Interviewer: One arginine stands out on this target, set in a helix right beside a glutamate and close to a stretch of nonpolar side chains. It belongs to bacterial inosine-5'-monophosphate dehydrogenase, and the design facing it is an 89-residue minibinder.

The target sequence is: MNVGHILKAKGADVFTLRPEVSLAEVVQVLAERRIGAIVLVDEAGRVAGIVSERDVVRVLAKFGAGVLEKPIGEAMTVKVKTCSSETAIEEVLAIMTKGRFRHLPVIDGGRLSGIVSIGDVVKTKIEEAEREAEQMREYIAAG

The starting binder is: GEPEVLEFIRKLPFADEDEQLRLMDEFLKEGEIDLEDVKEPFRQVARERPELGKSLIELLEFEAARMPEPDKVKVREFVEELKEIIASQ

The predicted pose of the binder on its target:
């Protein structure tokens, strides 16, 4: 299984903002859209980073409310780690574990094509394990 | 590593939704956010920018939905405090 299988199943929708927007705007979008992460893209459409609700809460706790008026790039270090539709699920888990990311933007042909979450990856792995167990039970029963 | 990934995957099929959330948080080994560090910044926003304070409440509720029950209670109590602050503006 690869990331492309996940995107086919869940859809490729992703919400983006420019890295110059304020942290306050990021808060409003996360709340309004009821999403866990926003991908930051520059004017050329290249991925500049990703920001989650946990990042927002962490930055507010550290710097106080005054940080809300700052551009997101000044308020925090945005992480720029991505994957592709061809990336194997196991590799995605390794990237997420090493970097402690809950989300990764998906880049194909230099362009943002979707987003994958740790929940998406875990769901896929569970479904694979269930299929394997089902096939083993059917094999044993047939014999 | 790979052994940790396999152990995590083996546990998930036998867990309910709340336990799945807990296991995912453990797997990422992400540092806990201490609610006490969050409270005063959030109170300040609720006082000074009530509309943005409402947005922060929604983020807290989104996070709380993925927490164990004792932690959910603490967050819900704080959310009610923030709502009272906003209502008094």
């Amino acid at each position: 299984m690869n990331v492309g299988h996940i995107l086919k199943a869940k859809g490729a929708d992703v919400f983006t903002l420019r890295p110059e927007v304020s942290l306050a705007e990021v808060v409003q979008v996360l709340a309004e859209r009821r999403i866990g992460a926003i991908v930051l893209v520059d004017e050329a459409g290249r991925v500049a980073g990703i920001v989650s609700e946990r990042d927002v809460v962490r930055v507010l706790a550290k710097f106080g409310a005054g940080v809300l008026e700052k551009p997101i790039g000044e308020a925090m270090t945005v992480k720029v780690k991505t994957c592709s539709s061809e990336t194997a699920i196991e590799e995605v888990l390794a990237i997420m574990t090493k970097g402690r990311f809950r989300h990764l933007p998906v880049i194909d042909g230099g362009r943002l094509s979707g987003i994958v979450s740790i929940g998406d990856v875990v769901k896929t792995k569970i479904e694979e394990a269930e299929r394997e167990a089902e096939q083993m039970r059917e094999y044993i029963a047939a014999g | 590593g790979e052994p940790e990934v396999l152990e995590f995957i083996r546990k998930l099929p036998f867990a309910d939704e709340d336990e799945q959330l807990r296991l995912m948080d453990e797997f990422l080994k992400e540092g806990e956010i201490d609610l006490e560090d969050v409270k005063e910044p959030f109170r300040q926003v609720a006082r000074e920018r009530p509309e943005l304070g409402k947005s922060l409440i929604e983020l807290l509720e989104f996070e709380a939905a993925r927490m164990p029950e004792p932690d959910k209670v603490k967050v819900r109590e704080f959310v009610e405090e923030l709502k009272e602050i906003i209502a008094s503006q």

Designer: That is the target's Arg54, next to its Glu53. All structures and outcomes here come from computation, and none from measurement. Each change is made in the binder and judged against the running best, initially the starting design.

Interviewer: What would you expect p.Leu52Lys to do to binding strength?

Designer: Probably weaken it greatly. Leu52, on the binder's fourth helix, rests against target Ala24, Val27 and Gln28. With lysine no reliable pose emerges, perhaps because a charge is costly on that largely nonpolar patch.

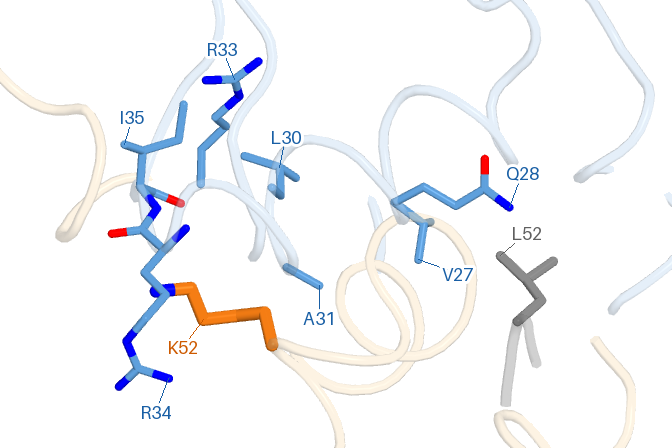
p.Leu52Lys overlaid on the earlier pose near target Val27, Gln28 and Ala31, with the old side chain gray, the new one orange and target residues blue. Each close-up shows one of several predicted models, with close polar atoms joined by dashes; the discussion ignores those that don't recur across predictions.

Interviewer: Would p.Leu12Lys + p.Arg49Leu + p.Leu52Phe loosen the binder's hold?

Designer: Yes, the predicted hold is far looser, and the pose uncertain. The changes replace Leu12, which lies on target Val122 and Ile126, remove Arg49's salt bridge to target Glu69, and enlarge position 52. Any could be responsible.

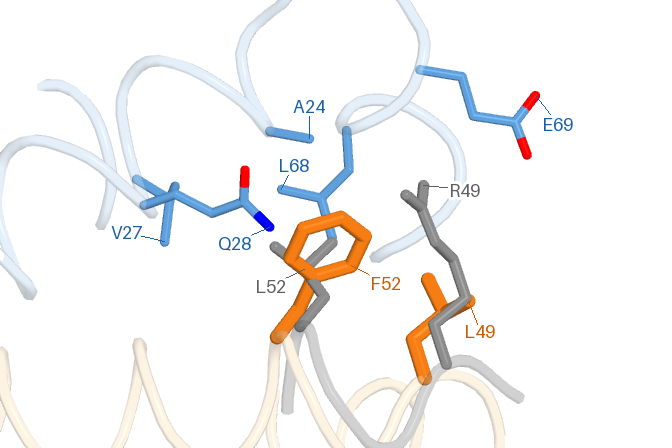
p.Leu52Phe + p.Arg49Leu near target Ala24, Val27, Gln28, Leu68 and Glu69.

Interviewer: Does p.Glu30Gln improve on the running best?

Designer: No, predicted binding declines. Glu30, in a binder loop, forms salt bridges with target Arg54 and Arg58. Glutamine still leans on Arg54 and hydrogen-bonds to the target backbone at Arg100, while binder Glu63 gains a salt bridge to Arg102. Apparently that does not repay the lost charge.

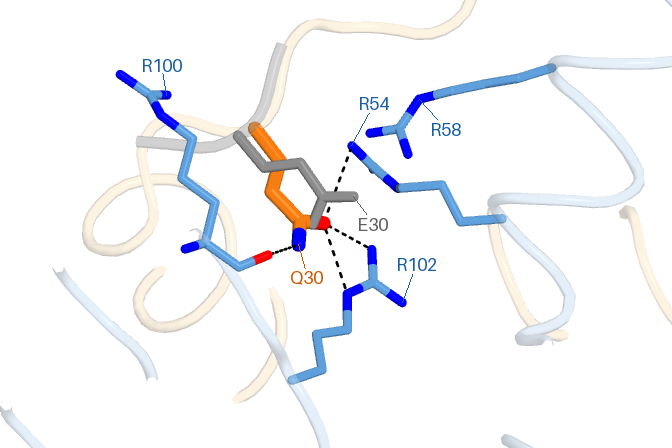
p.Glu30Gln with target Arg54, Arg58, Arg100 and Arg102.

Interviewer: Is p.Lys29Gln + p.Ile33Gln + p.Glu63Trp positive, negative or null for affinity?

Designer: Negative, in the prediction, with no dependable pose. Lys29 only grazes target Arg100, but Ile33 covers Val57 and Glu63 pairs with Arg54. Losing nonpolar cover or that pairing could each hurt.

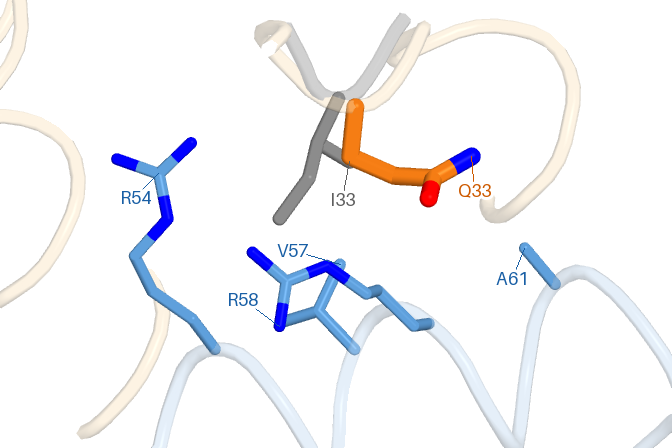
p.Ile33Gln with target Arg54, Val57, Arg58 and Ala61.

Interviewer: Does binding get worse or better with p.Lys29Glu?

Designer: Most likely neither. The glutamate turns a glancing contact with target Arg100 into a salt bridge, and binder Val5 settles on Leu93. An exposed ion pair may gain little over contact with water. The change is not kept.

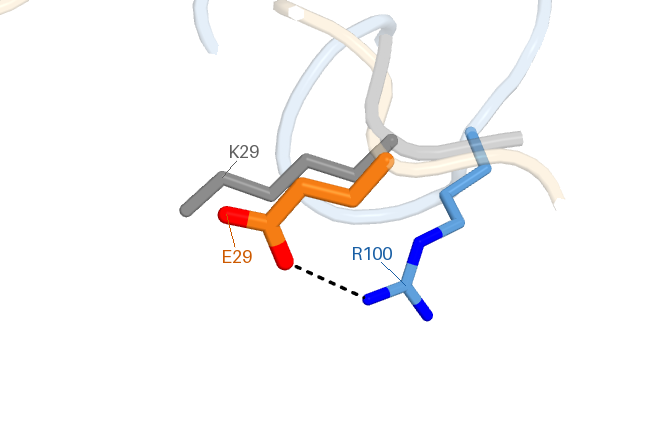
p.Lys29Glu with target Arg100.

Interviewer: Is this a worse binder after p.Pro41Phe?

Designer: Yes, it is predicted to bind far worse, with no trustworthy pose. Pro41, in the binder's third helix, sits against target Leu60 and Gly64. Glycine permits a close approach, which a large ring probably obstructs.

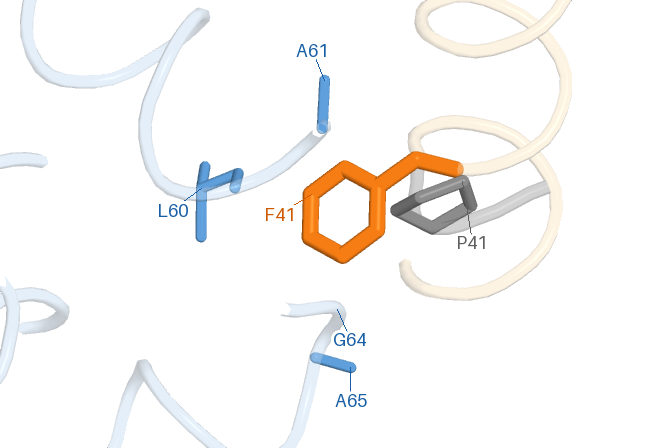
p.Pro41Phe with target Leu60, Ala61, Gly64 and Ala65.

Interviewer: What should p.Asp25Gln do to binding?

Designer: Probably weaken it severely. Asp25, on the binder's second helix, makes salt bridges with target Arg54 and Arg102. With a longer, neutral side chain the pose becomes doubtful, suggesting that this acid anchors the binder.

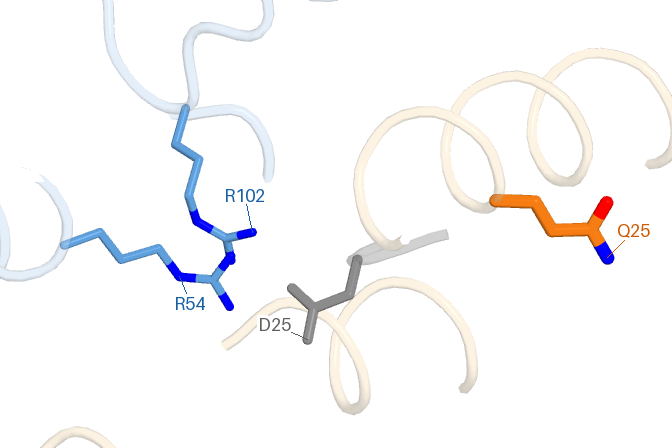
p.Asp25Gln overlaid on the earlier pose, with target Arg54 and Arg102.

Interviewer: Would p.Gly31Pro loosen the hold?

Designer: No, it tightens the predicted hold and joins the running best. The loop glycine brushes target Arg58, and proline also brushes Arg54 and Arg100. Such light contacts explain little. Proline may instead stiffen the loop carrying binder Glu30.

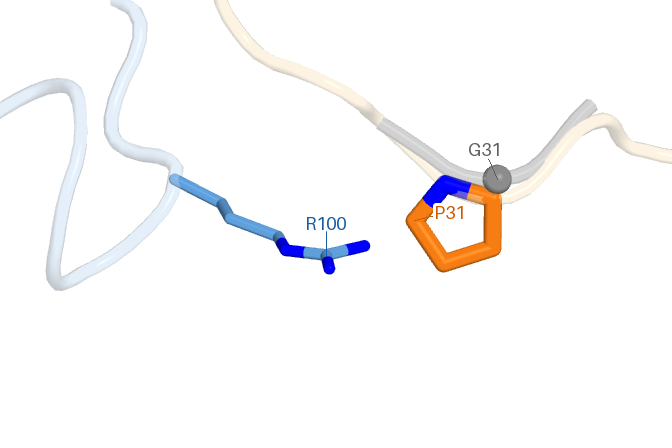
p.Gly31Pro with target Arg100.

Interviewer: Does p.Phe27Met + p.Leu59His + p.Arg66Pro improve binding?

Designer: No, computed binding declines. Met27 packs against target Thr97 and Ile118, but His59 leaves leucine's seat on Val27, Leu30 and Ala31 for Glu53, Arg54 and Val57. Pro66 gives up a salt bridge to Glu53 and may distort the fourth helix. Binder Phe42, Leu56 and Glu58 lose contacts too.

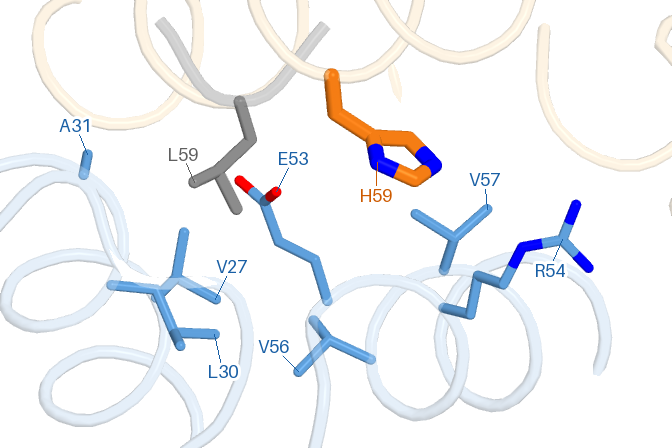
p.Leu59His with target Val27, Leu30, Ala31, Glu53, Arg54 and Val57.

Interviewer: How do you rate p.Ile9Val + p.Arg49Val + p.Leu52Tyr for affinity?

Designer: Negative, most likely. Val9 no longer reaches target Lys125 and Ile126, and Val49 cannot pair with Glu69. Tyr52 keeps Ala24 and Gln28 but loses Val27 and Leu68. The interface thins in several places, so the blame cannot be assigned.

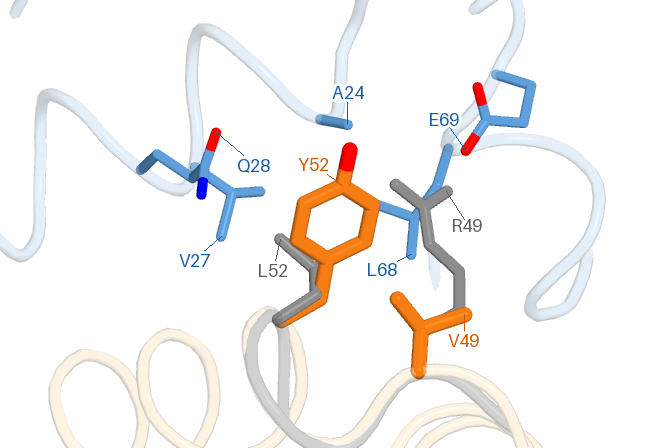
p.Leu52Tyr + p.Arg49Val with target Ala24, Val27, Gln28, Leu68 and Glu69.

Interviewer: Worse or better with p.Asp25Phe + p.Leu52Gln + p.Glu63Met?

Designer: Much worse, by the prediction, and the binder's placement is unclear. Two acids beside target Arg54 disappear, and a polar amide replaces the leucine on Val27. That fits the earlier single changes at binder positions 25 and 52.

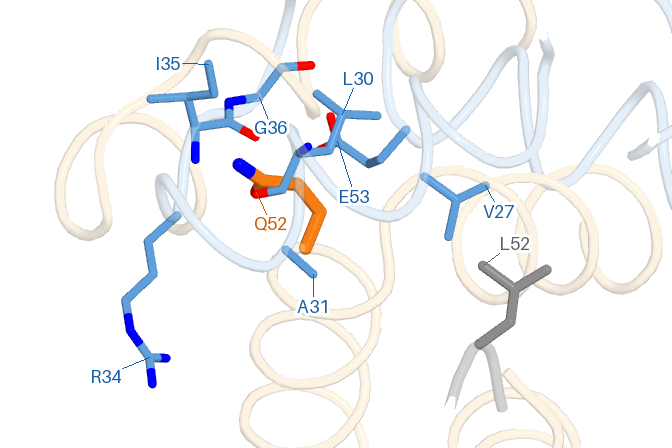
p.Leu52Gln overlaid on the earlier pose, near target Val27, Leu30 and Ala31.

Interviewer: Does it bind worse after p.Glu30Lys + p.Ile33Leu + p.Arg49His?

Designer: Yes, far worse in the model. Lys30 loses the salt bridge to target Arg58 and brings positive charge against Arg54 and Arg100, though it hydrogen-bonds to the latter's backbone. Leu33 keeps Val57 but not Arg58, and His49 lets go of Glu69. The charge reversal is a plausible cause, but is not isolated.

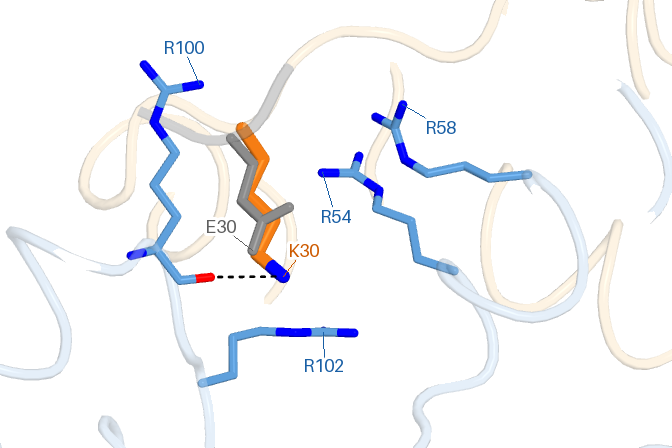
p.Glu30Lys with target Arg54, Arg58, Arg100 and Arg102.

Interviewer: What do you expect from p.Phe27Leu?

Designer: Probably no real difference. Phe27, on the second helix, skims target Leu93 and Thr97. Leucine packs against Thr97, but that exchange of nonpolar contact seems to add little, and the running best keeps phenylalanine.

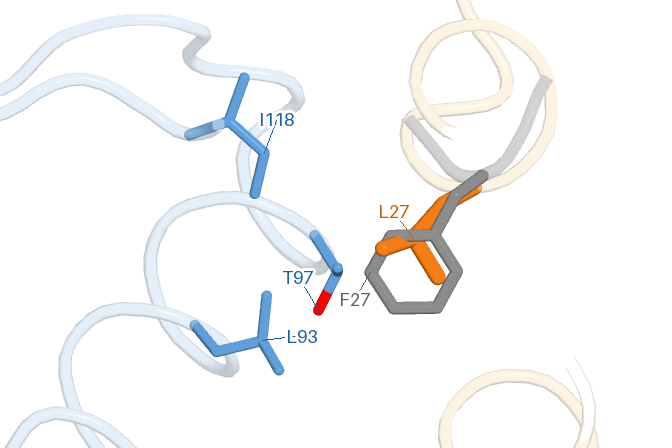
p.Phe27Leu with target Leu93, Thr97 and Ile118.

Interviewer: Would p.Pro31Tyr + p.Arg49His + p.Leu52Lys loosen the hold?

Designer: Yes, the expected hold is much looser, with no convincing pose. The loop proline and the salt bridge to target Glu69 both go. Lys52 was already very damaging alone, so this says little about the other changes.

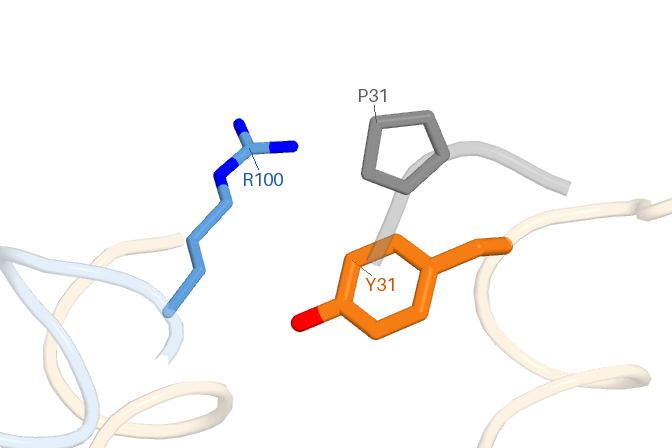
p.Pro31Tyr overlaid on the earlier pose, with target Arg100.

Interviewer: Is binding improved with p.Ser55Glu?

Designer: No, it declines in the prediction. Ser55, on the fourth helix, lightly touches target Val27, Gln28 and Ala31. Glutamate packs on Gln28 and Ala31 but comes close to Glu32, and binder Leu52 loses Gln28. Repulsion and crowding may outweigh the added contact.

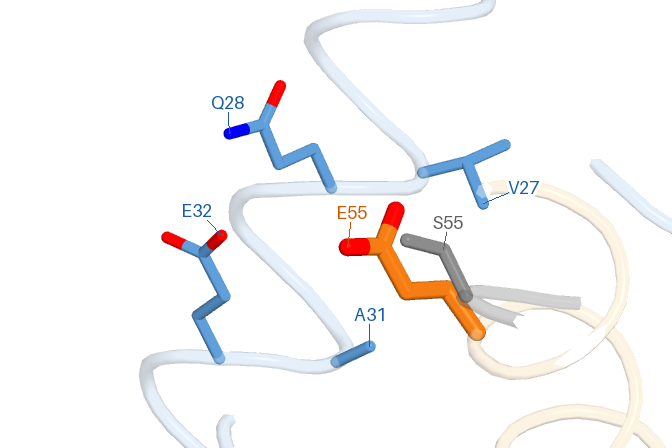
p.Ser55Glu with target Val27, Gln28, Ala31 and Glu32.

Interviewer: Positive, negative or null for p.Glu30Asp + p.Arg49Tyr + p.Glu58Ala?

Designer: Strongly negative, most likely, and the pose is unresolved. Aspartate keeps the charge but may fall short of target Arg58. Tyrosine cannot make the salt bridge to Glu69, and alanine trims the side chain resting on Ala31. Their effects cannot be separated.

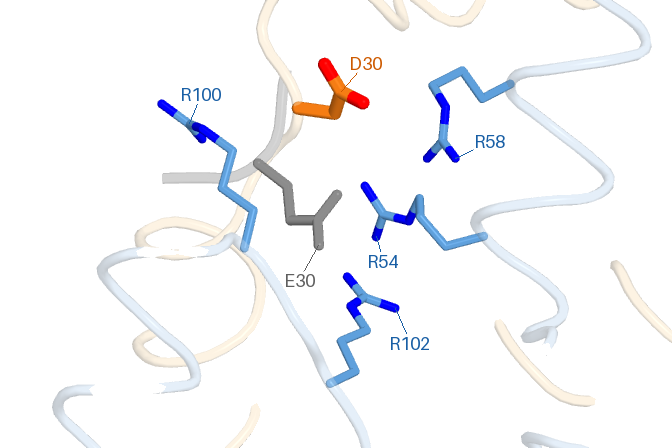
p.Glu30Asp with target Arg54, Arg58, Arg100 and Arg102.

Interviewer: Which way does binding go with p.Glu30Gln + p.Val38Asn + p.Glu58Ile?

Designer: Far worse, the model suggests, without a settled pose. Gln30 again removes the acid facing target Arg58. Asn38 makes a spot near Val57 and Ala61 polar, and Ile58 puts a branched side chain where glutamate meets Ala31. These may add to the harm Gln30 did alone.

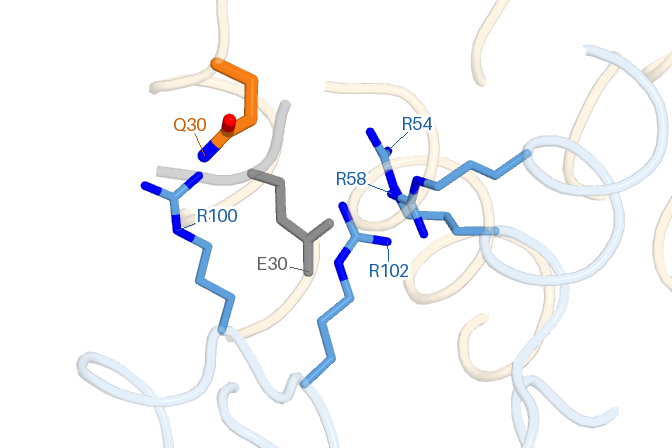
p.Glu30Gln overlaid on the earlier pose, with target Arg54, Arg58, Arg100 and Arg102.

Interviewer: Is it a worse binder after p.Pro13Leu + p.Arg22Lys + p.Phe27Tyr?

Designer: No, it is predicted to bind better, and all three changes enter the running best. Tyr27 packs against target Leu93 and Thr97, with a hydrogen bond to Leu93's backbone and a backbone hydrogen bond with Thr97. Leu13 brushes Lys125, Ile126 and Ala129, where proline had no lasting contact, and position 22 stays clear of the target. Binder Val5 also gains Glu90 and Ala94, and Phe8 gains Leu93. Tyrosine's hydroxyl is an appealing explanation, but it is never tried alone.

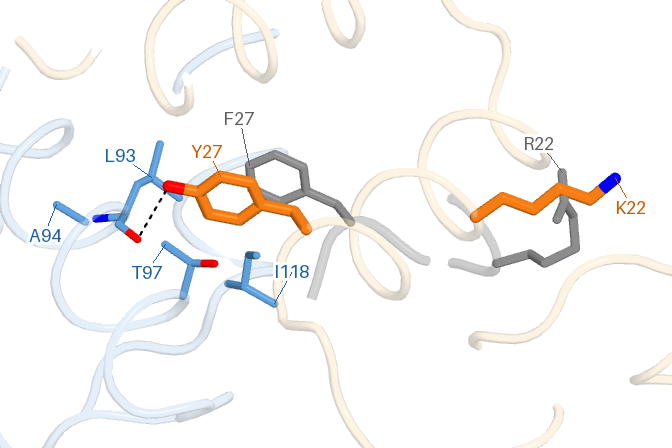
p.Phe27Tyr + p.Arg22Lys with target Leu93, Ala94, Thr97 and Ile118.

Interviewer: What would p.Glu2Asp + p.Leu28Phe + p.Leu59Trp do to binding?

Designer: Probably weaken it greatly. Position 2 has no stable contact either way. Phe28 extends leucine's contacts with target Met96, Arg102 and Ile118 to Thr97, Arg100 and Phe101. However, Trp59 loses Val27, Leu30, Ala31 and Val56, and the recent gains at binder Val5 and Phe8 vanish. The larger rings may push the binder out of register.

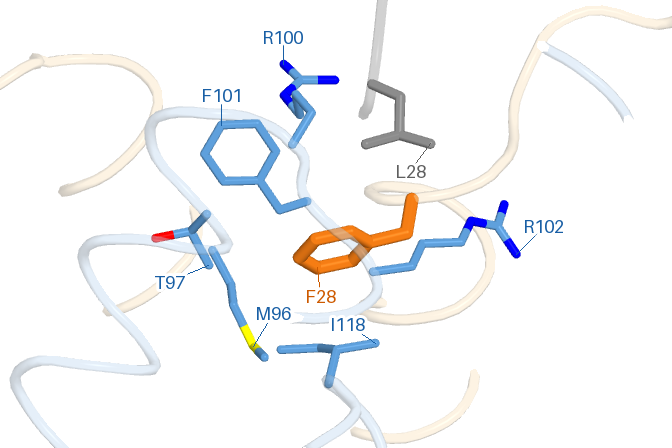
p.Leu28Phe, with the old binder overlaid on the new pose, near target Met96, Thr97, Arg100, Phe101, Arg102 and Ile118.

Interviewer: Which design comes out best overall?

Designer: The one carrying p.Pro13Leu + p.Arg22Lys + p.Phe27Tyr + p.Gly31Pro. It is predicted to bind far better than the start, with a confidently modelled interface.

Its sequence is: GEPEVLEFIRKLLFADEDEQLKLMDEYLKEPEIDLEDVKEPFRQVARERPELGKSLIELLEFEAARMPEPDKVKVREFVEELKEIIASQ

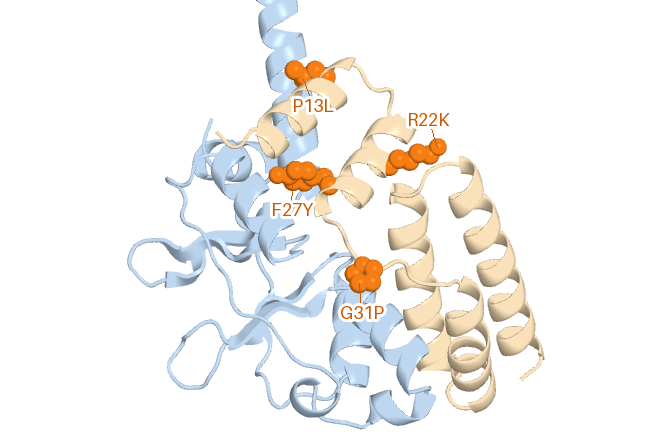
The whole final complex, with the target pale blue, the binder pale orange and side chains that differ from the start as orange spheres.

Interviewer: What does this target want from a binder?

Designer: The predictions favor acids facing its arginines, with fitted nonpolar surfaces on either side. Binder Asp25 and Glu30 both pair with target Arg54 and Arg102 in the final design, and making either neutral costs predicted binding. Glu63 also meets Arg54, and proline suits loop position 31.

On one side, they favor binder Leu52 and Leu59 around target Val27, and compact Pro41 against Leu60 and Gly64. Arg49 pairs with target Glu69, though its worth is never isolated. On the other side, binder Val5, Phe8, Ile9, Leu12, Met24 and Leu28 cover the surface around target Leu93, Ile118 and Val122, with Tyr27 adding hydrogen bonds.

They argue against lysine at binder position 52, a bulky ring at 41 and an acid at 55 near target Glu32. Less certainly, they discourage positive charge at 30 and rings at 52 or 59. An extra salt bridge or a broader contact does not by itself improve predicted binding.